User: The target's Asp18 catches my eye: an acidic residue at the end of a helix, with Asp20 just after it in a loop. The target is an RNA-binding protein from Gammaproteobacteria, possibly only one domain of it, and the starting binder is a nanobody. I number both chains sequentially as shown.
Target sequence: MKRHHLKIKPDYLKAILDGDKTFEIRKNDRDFQVGDRVHLYDGERYLIIRIKYITDFAQQEGYVVFSFDWIHGGVL
Starting nanobody: QVQLVESGGGLVQAEGSLRLSCLVSGDSGGFNLRGWYRQAPGKQREFVARISMTDSIKYADSVRGRFTISKDNSKKTLYLQMGSLQPEDTAVYYCRLEGSGDYWGQGTQVTVSS

In silico complex, binder last:
Amino acid sequence: MKRHHLKIKPDYLKAILDGDKTFEIRKNDRDFQVGDRVHLYDGERYLIIRIKYITDFAQQEGYVVFSFDWIHGGVL
Amino acid sequence: QVQLVESGGGLVQAEGSLRLSCLVSGDSGGFNLRGWYRQAPGKQREFVARISMTDSIKYADSVRGRFTISKDNSKKTLYLQMGSLQPEDTAVYYCRLEGSGDYWGQGTQVTVSS
């Protein structure tokens, strides 16, 4: 199990926190795996998630889409 | 641990109004979506309304324009203002916190007589 630290645009994190966005699309330069933790930070807020499902279907080469469960979040 | 306690239910005439409250106690551990659900006799529990930590609000179509969800963070309370009540709104109403955990209240009965 790996831990990844990713920057995320504030509007994208807001959409996640609002329950509208339940996925991330990322360049897979970090070998994302199911069960990995991801720390998303937008400069003000953070959310820690765990990758639940991941696929590269219909994505540009080198990109994946993954869904996740929430673990913990806060406002700095 | 987190506890949710609903109040404000009761018997009301059709076209009447009620205000439900949900007091959140304990440590929720982070960000949560706050919402109201309801269950009528013999039916599945259904979504009514939710509000995010950033004040984004969603309603079920059946209550849009009649119900208003709100929160007061200083009082750790979630509200549901119910107007233009109809007999079809009769149900047990539940408060829910979801996100970094999933918590339900015990429910409060709302009965709308014709």
What holds the two together at the outset?

Model: In the modelled complex, much of the contact gathers around Asp18. From the nanobody's CDR2, Ser52 and Thr54 hydrogen-bond to it, while Ser56 packs against it. Leu33 in CDR1 also packs there. Lys58 in CDR2 forms a salt bridge with Asp20, and Thr54 rests on the target's Lys14. On the other side, CDR1's Phe31 packs on Leu17, Gly73 and Gly74, and the backbone of Gly29 hydrogen-bonds to His72. Structures and binding changes alike are a computer model's predictions, not observations, and whether any of these designs really binds is unknown.

User: Then this nanobody is the first template. Summarise the binding consequence of glycine in place of Ser56.

Model: Unaltered binding, by prediction, so the template stays as it is. Ser56 packs on Asp18, whereas Gly56, with no side chain, has only slight contact with Asp18 and Lys14. Meanwhile Thr54 gains hydrogen bonds to Lys14, one of them from its backbone. Those may offset the lost packing.

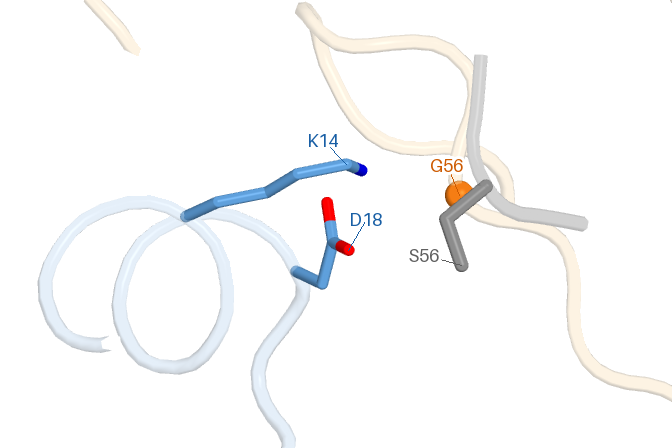
Glycine in place of Ser56, with the old side chain in gray, the new residue in orange and the target's Lys14 and Asp18 in blue. Each close-up shows one of several predicted models, with close polar atoms joined by dashes; a bond that most other predictions lack is treated as absent in the text.

User: On the same template, describe what tyrosine in place of Gly99 does to binding.

Model: Decline, according to the model, and the template is kept. Gly99 sits in CDR3, lightly touching the target's Trp70. A tyrosine beside a tryptophan sounds attractive, but the model can't place Tyr99 reliably, so its contacts don't explain the result. Perhaps the bulky ring doesn't fit here.

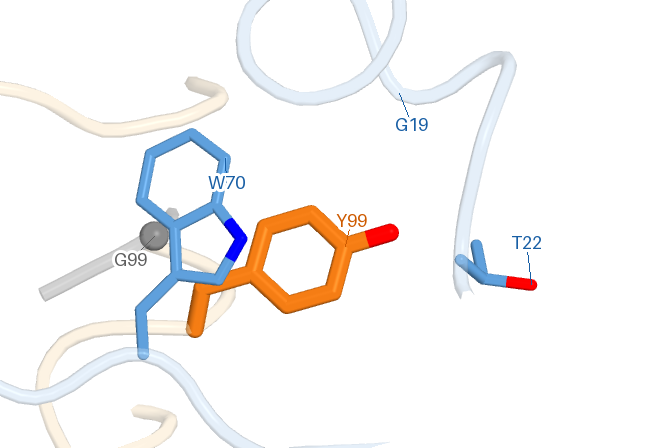
Tyrosine in place of Gly99, near the target's Gly19, Thr22 and Trp70.

User: Next is isoleucine in place of Phe31, in CDR1. Is the candidate a worse binder than the template?

Model: No, it is predicted to bind about as well, and the template doesn't change. Phe31 packs on Leu17, Gly73 and Gly74. Ile31 keeps all three contacts and adds Trp70. Both side chains are hydrophobic, which may be why the swap is tolerated; the additional contact brings no predicted gain.

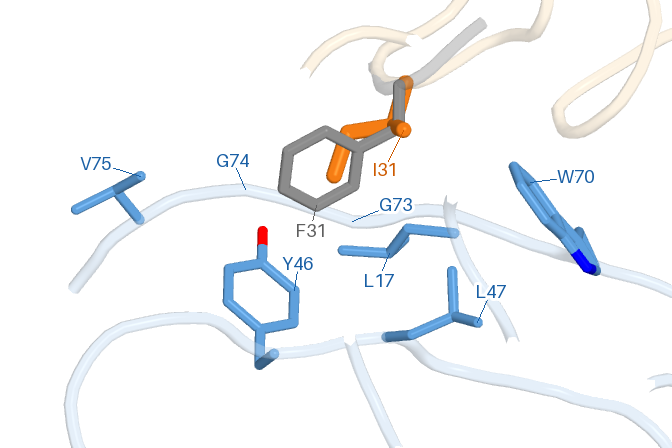
Isoleucine in place of Phe31, facing the target's Leu17, Trp70, Gly73 and Gly74.

User: Now glutamine in place of Ser52, one of the residues that hydrogen-bonds to Asp18. Does that reduce the binder's affinity for the target?

Model: Yes, the model expects it to, so the template stands. Ser52 both hydrogen-bonds to Asp18 and packs on it. Gln52 is polar too, but its position is uncertain in the model, and neither contact can be counted on. The likeliest problem is size: glutamine is much longer than serine.

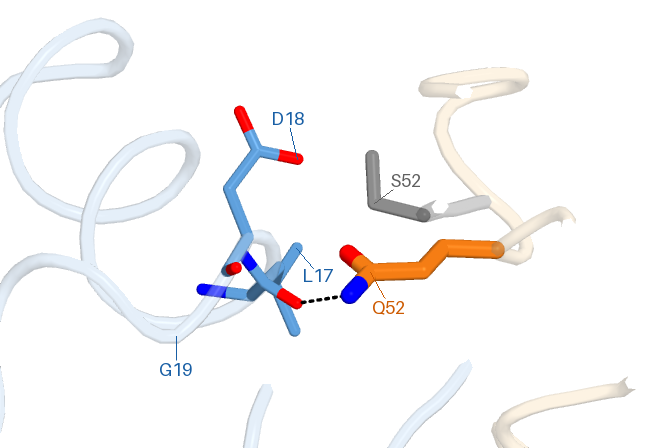
Glutamine in place of Ser52, beside the target's Leu17, Asp18 and Gly19.

User: Staying in CDR2, summarise the binding consequence of alanine in place of Arg50.

Model: Reduced binding is predicted, and the template is retained. Arg50 makes only light contact with Asp18, Gly19 and Asp20, and Ala50 has no dependable placement. Still, the mutation removes a positive charge from beside two acidic residues, which may be what costs affinity.

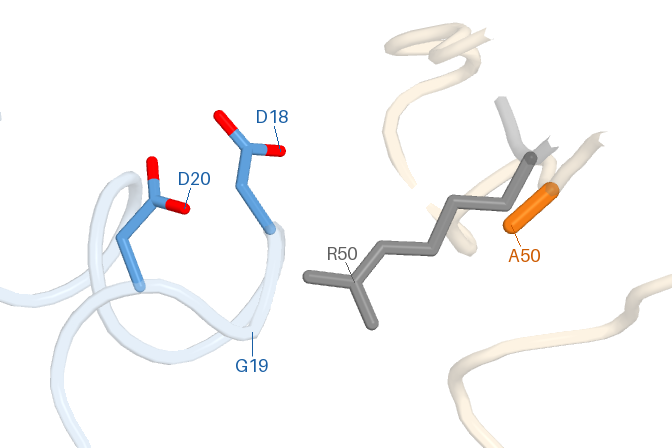
Alanine in place of Arg50, near the target's Asp18, Gly19 and Asp20.

User: Back to Ser52, this time with tyrosine in its place. A verdict on the effect on binding?

Model: Decline, again only as a prediction, and the template is unaffected. Serine's hydrogen bond and packing on Asp18 are replaced by a side chain the model can't position with confidence. Tyrosine also carries a hydroxyl, but at the far end of a large ring, so bulk is once more a plausible cause.

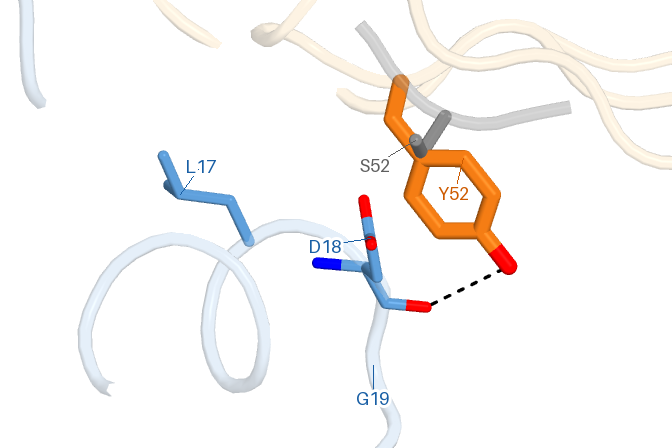
Tyrosine in place of Ser52, beside the target's Leu17, Asp18 and Gly19.

User: And glutamate in place of Ser52? Is that candidate a worse binder than the template?

Model: Yes, it is predicted to bind worse, and the template carries on. The model offers no trustworthy pose for Glu52 either. Like glutamine and tyrosine, it is larger than serine, and here there is probably a second difficulty: a negative side chain is being placed next to the negative Asp18.

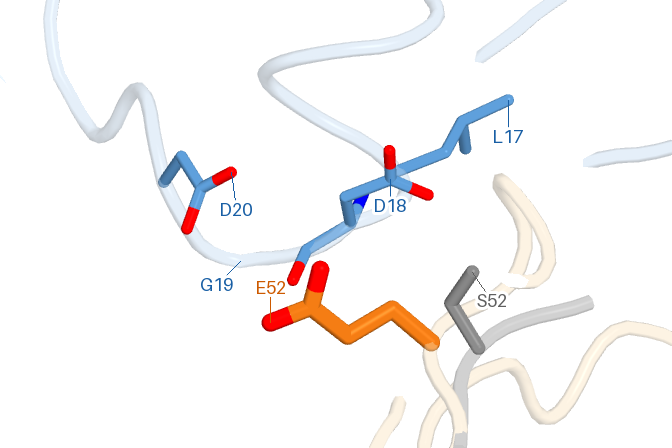
Glutamate in place of Ser52, laid onto the earlier design's pose, with the target's Leu17, Asp18, Gly19 and Asp20.

User: Let's return to CDR3. Does methionine in place of Gly99 reduce the binder's affinity for the target?

Model: No, the computed affinity stays about where it is, and so does the template. Gly99 has only a slight contact with Trp70, while Met99 packs on it properly. Methionine is flexible and hydrophobic, so it may settle against the tryptophan more easily than tyrosine does, yet the added packing earns no predicted improvement.

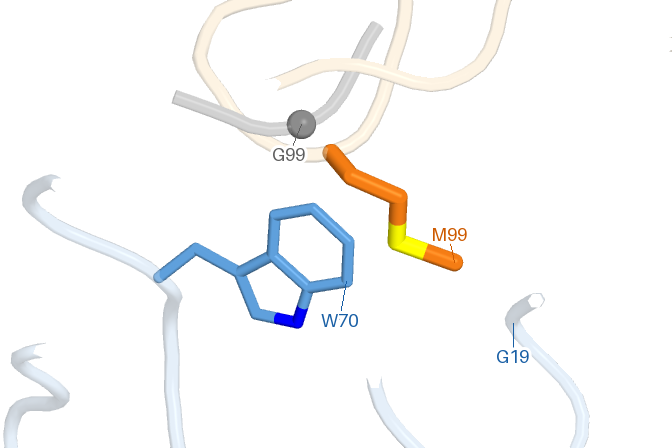
Methionine in place of Gly99, near the target's Gly19 and Trp70.

User: Leu33 in CDR1 packs on Asp18. Summarise the binding consequence of lysine in its place.

Model: Reduced binding, the model suggests, leaving the template as before. Opposite charges might seem a natural match for Asp18, but the model finds no firm position for Lys33, so no compensating salt bridge can be claimed. Swapping a hydrophobic side chain for a charged one probably costs more here than it returns.

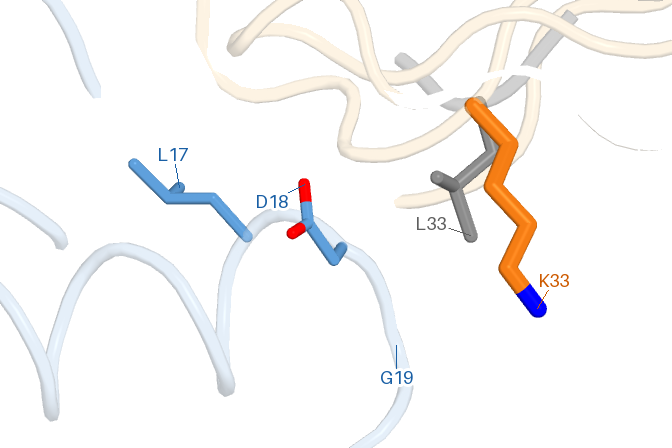
Lysine in place of Leu33, beside the target's Leu17, Asp18 and Gly19.

User: Here are two mutations at once, both in CDR1: alanine in place of Gly30 and lysine in place of Phe31. A verdict on their joint effect?

Model: Decline, as far as the model can tell, so neither mutation is kept. Gly30 lightly touches His72 and Gly73; Phe31 packs on Leu17, Gly73 and Gly74. Neither replacement gets a confident placement. Losing the hydrophobic side chain at 31 may contribute, but the pair was tested together and the blame can't be divided.

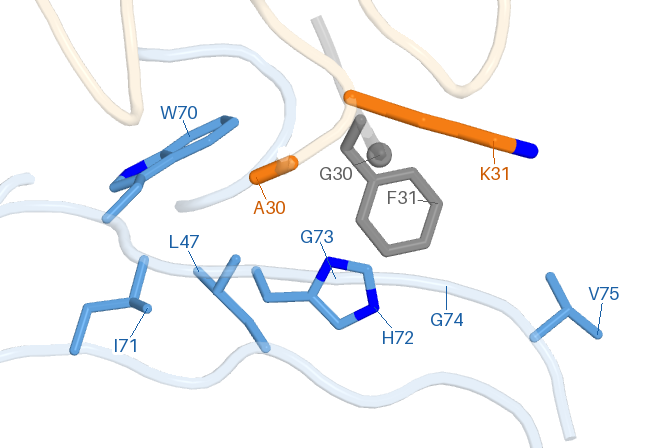
Alanine in place of Gly30 and lysine in place of Phe31, near the target's His72, Gly73 and Gly74.

User: Ser100 in CDR3 lies by the target's Trp70, Ile71 and His72. With alanine in its place, is the candidate a worse binder than the template?

Model: No, it is predicted to bind better, and it becomes the new template, with Ala100 carried forward. The contacts don't show why: serine and alanine alike touch those three residues only lightly. Alanine lacks serine's polar hydroxyl, which may suit a spot beside Trp70 and Ile71, but that is a guess.

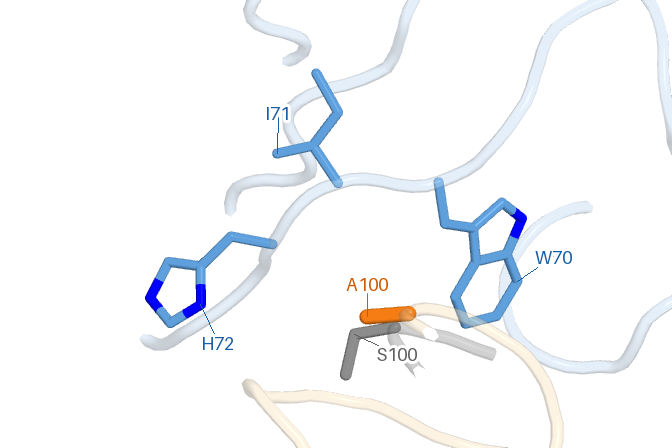
Alanine in place of Ser100, near the target's Trp70, Ile71 and His72.

User: On this new template, does alanine in place of Phe31 reduce the binder's affinity for the target?

Model: No, the model has it raising affinity, so Ala31 joins Ala100 in the template. Phe31, which in this template packs on Leu17, Trp70, Gly73 and Gly74, gives way to a small residue that packs on Trp70 and Gly73 alone. Thr54, however, now packs on Leu17. The smaller side chain may let neighbouring parts of the binder sit better, even though its own contacts are fewer.

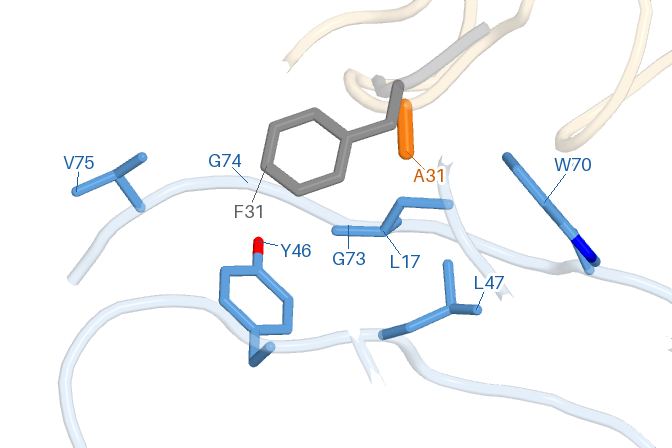
Alanine in place of Phe31, facing the target's Leu17, Trp70, Gly73 and Gly74.

User: Position 56 again, now with aspartate in place of Ser56. Summarise the binding consequence.

Model: Enhanced binding is the prediction, and Asp56 enters the template. Serine's packing on Asp18 is kept, and Asp56 adds a salt bridge with Lys14. Arg50's side chain also gains a hydrogen bond to the backbone of Asp18. Against that, the new negative charge lies close to Asp18 and Asp20. Presumably the attraction to Lys14 outweighs this repulsion.

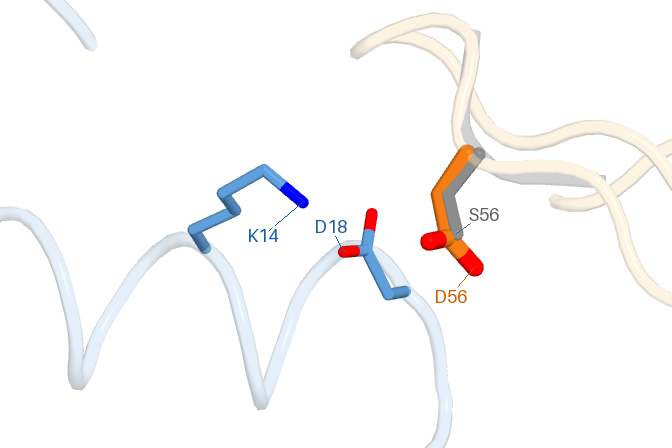
Aspartate in place of Ser56, with the target's Lys14 and Asp18.

User: With Asp56 in the template, what does alanine in place of Lys58 do to binding?

Model: Decline, and a large one by the model's estimate, so Lys58 stays. Lysine forms a salt bridge with Asp20. Alanine has no charge to replace it, and its own placement is unclear. Losing that ionic contact is the simplest explanation for the size of the drop.

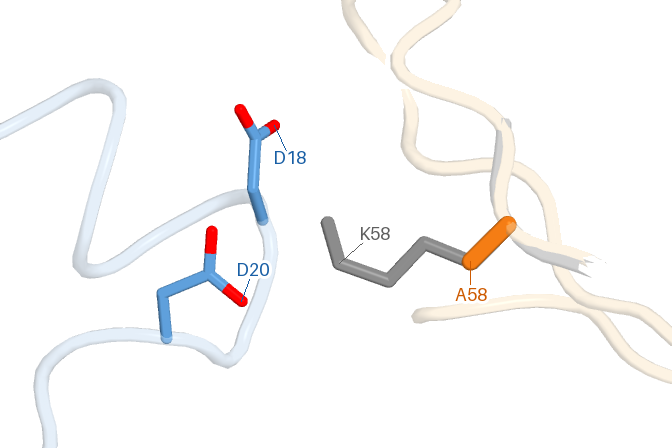
Alanine in place of Lys58, laid onto the earlier design's pose, with the target's Asp18 and Asp20.

User: Another pair: aspartate in place of Gly30 and lysine in place of Gly99. Is this candidate a worse binder than the template?

Model: No, it is predicted to bind better, and both mutations pass into the template. Gly30 lightly touches His72 and Gly73; Asp30 makes equally light contact with Gly73, Gly74 and Val75. Lys99 packs on Trp70, which Gly99 barely reaches. There are losses too: Ala31 no longer packs on Trp70, and Arg50 gives up its hydrogen bond to Asp18's backbone. Lysine's long chain against the tryptophan may help, but the two mutations aren't separated, so neither can take the credit alone.

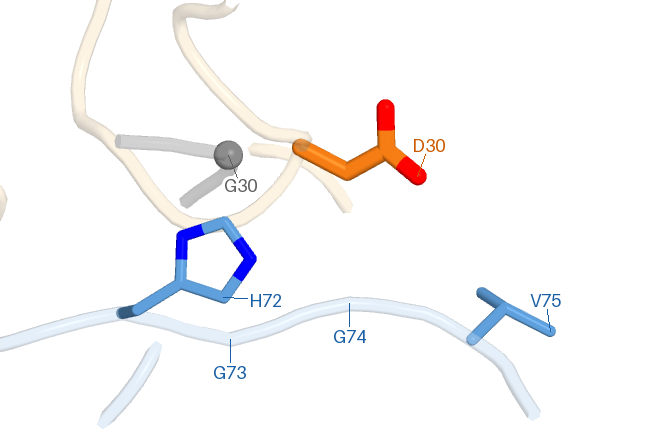
Aspartate in place of Gly30, from the candidate that also has lysine in place of Gly99, near the target's His72, Gly73, Gly74 and Val75.

User: From this updated template, does arginine in place of Lys58 reduce the binder's affinity for the target?

Model: No, affinity is expected to stay as it is, and the template keeps its lysine. Arg58 holds the same salt bridge with Asp20, which fits the idea that positive charge is what matters at this position. Arg50 regains its hydrogen bond to the backbone of Asp18, and Asp56 is no longer close to Asp20, but neither shift yields a predicted gain.

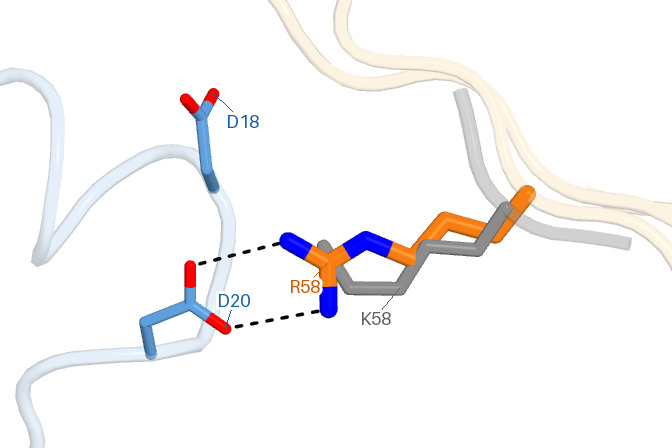
Arginine in place of Lys58, with the target's Asp18 and Asp20.

User: What about a gentler change at Leu33? Summarise the binding consequence of valine in its place.

Model: Reduced binding, in the model's view, so Leu33 remains. Leucine packs on Asp18; valine loses that and only grazes Leu17 and Trp70. Arg50 again gains a hydrogen bond to Asp18's backbone, but it doesn't rescue the candidate. Valine is hydrophobic too, so the shorter side chain is the likely weakness.

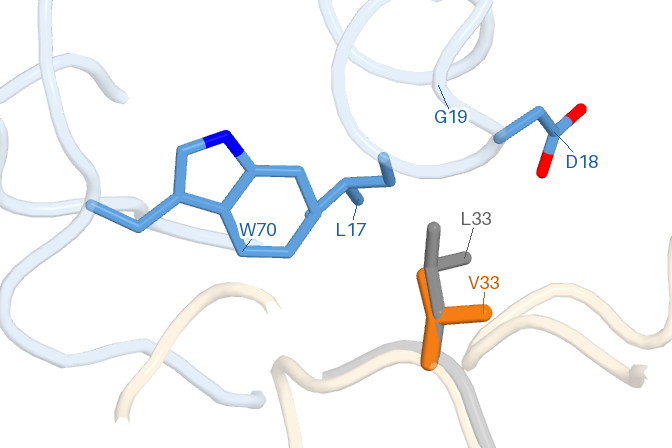
Valine in place of Leu33, near the target's Leu17, Asp18, Gly19 and Trp70.

User: Now two CDR1 mutations together, alanine in place of Gly29 and glycine in place of Leu33. One word?

Model: Decline, and the model makes it a steep one; the template is unchanged. Gly29 touches His72 and Gly73 only lightly, while Leu33 packs on Asp18. Neither new residue is placed with confidence. Glycine removes leucine's side chain altogether, a likely part of the loss, though the contribution of Ala29 can't be ruled out.

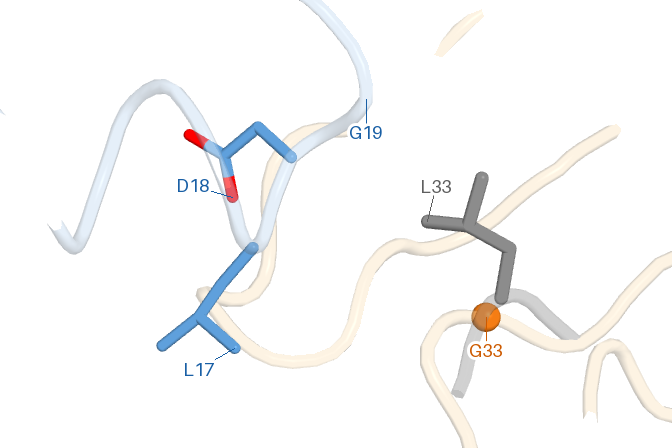
Glycine in place of Leu33, from the candidate that also has alanine in place of Gly29, laid onto the earlier design's pose with the target's Leu17, Asp18 and Gly19.

User: The template has changed since lysine was first tried in place of Leu33. On the current one, is that candidate a worse binder than the template?

Model: Yes, it is predicted to bind far worse, and Leu33 stays. This time Lys33 is placed: it packs on Asp18, and its side chain hydrogen-bonds to that residue's backbone. Ala100 also gains packing on Trp70. But Lys58 loses its salt bridge with Asp20, and Asp56 is no longer close to Asp20. The lost salt bridge is a reasonable suspect, given the large predicted cost of removing Lys58's charge.

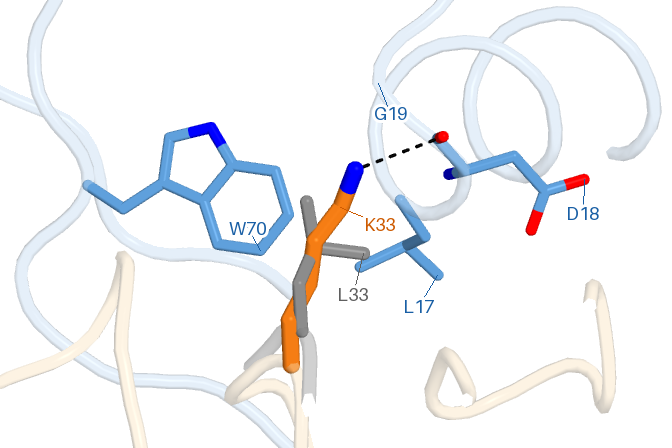
Lysine in place of Leu33 on the later template, with the target's Leu17, Asp18, Gly19 and Trp70.

User: So which design stands as the best overall?

Model: The template as it now is, with Asp30, Ala31, Asp56, Lys99 and Ala100. It is predicted to bind far better than the starting nanobody, and the model is confident of its interface.
Best design: QVQLVESGGGLVQAEGSLRLSCLVSGDSGDANLRGWYRQAPGKQREFVARISMTDDIKYADSVRGRFTISKDNSKKTLYLQMGSLQPEDTAVYYCRLEKAGDYWGQGTQVTVSS

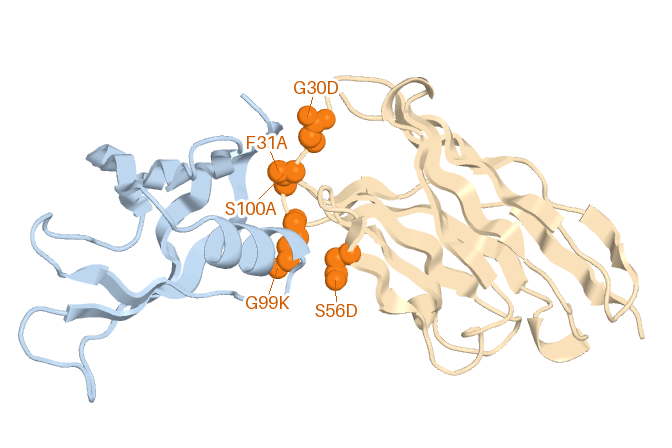
The whole complex of the best design, with the target in pale blue, the binder in pale orange and the side chains that differ from the start as orange spheres.

User: What does this target want from a binder, then?

Model: The predictions favor a binder that answers the acidic patch at Asp18 and Asp20 with a few well-fitted residues. Position 58 needs a positive charge: lysine and arginine both keep the salt bridge with Asp20 and score alike in the model, while alanine is far worse. Arg50 also seems worth keeping, though alanine is the only alternative tried.

Position 52 suits a small serine that can hydrogen-bond to Asp18. Glutamine, tyrosine and glutamate are all predicted to be worse, so avoid bulk there, whether polar, aromatic or charged. Position 33 wants leucine: valine and lysine both weaken predicted binding, and so does glycine when paired with Ala29. Thr54, which contacts Lys14, Leu17 and Asp18, and Met53, which packs on Leu17, Arg45 and Gly74, belong to the final interface too, but no replacements were tested.

At position 56, aspartate is favored over serine, while glycine is neutral in the earlier template. Lys14 offers a reason, with one caution: that salt bridge isn't among the final model's contacts, where Asp56 packs on Asp18 with like charges nearby.

Along the Trp70 and Gly73 side, small residues do well. Alanine is favored at 31, where isoleucine merely matches phenylalanine and lysine, paired with Ala30, is worse. Alanine is favored at 100 as well, for reasons the contacts don't reveal. At 99, avoid tyrosine; methionine is neutral, and lysine packs on Trp70 in an improved design, but it arrived with Asp30, so its own share of that gain remains open.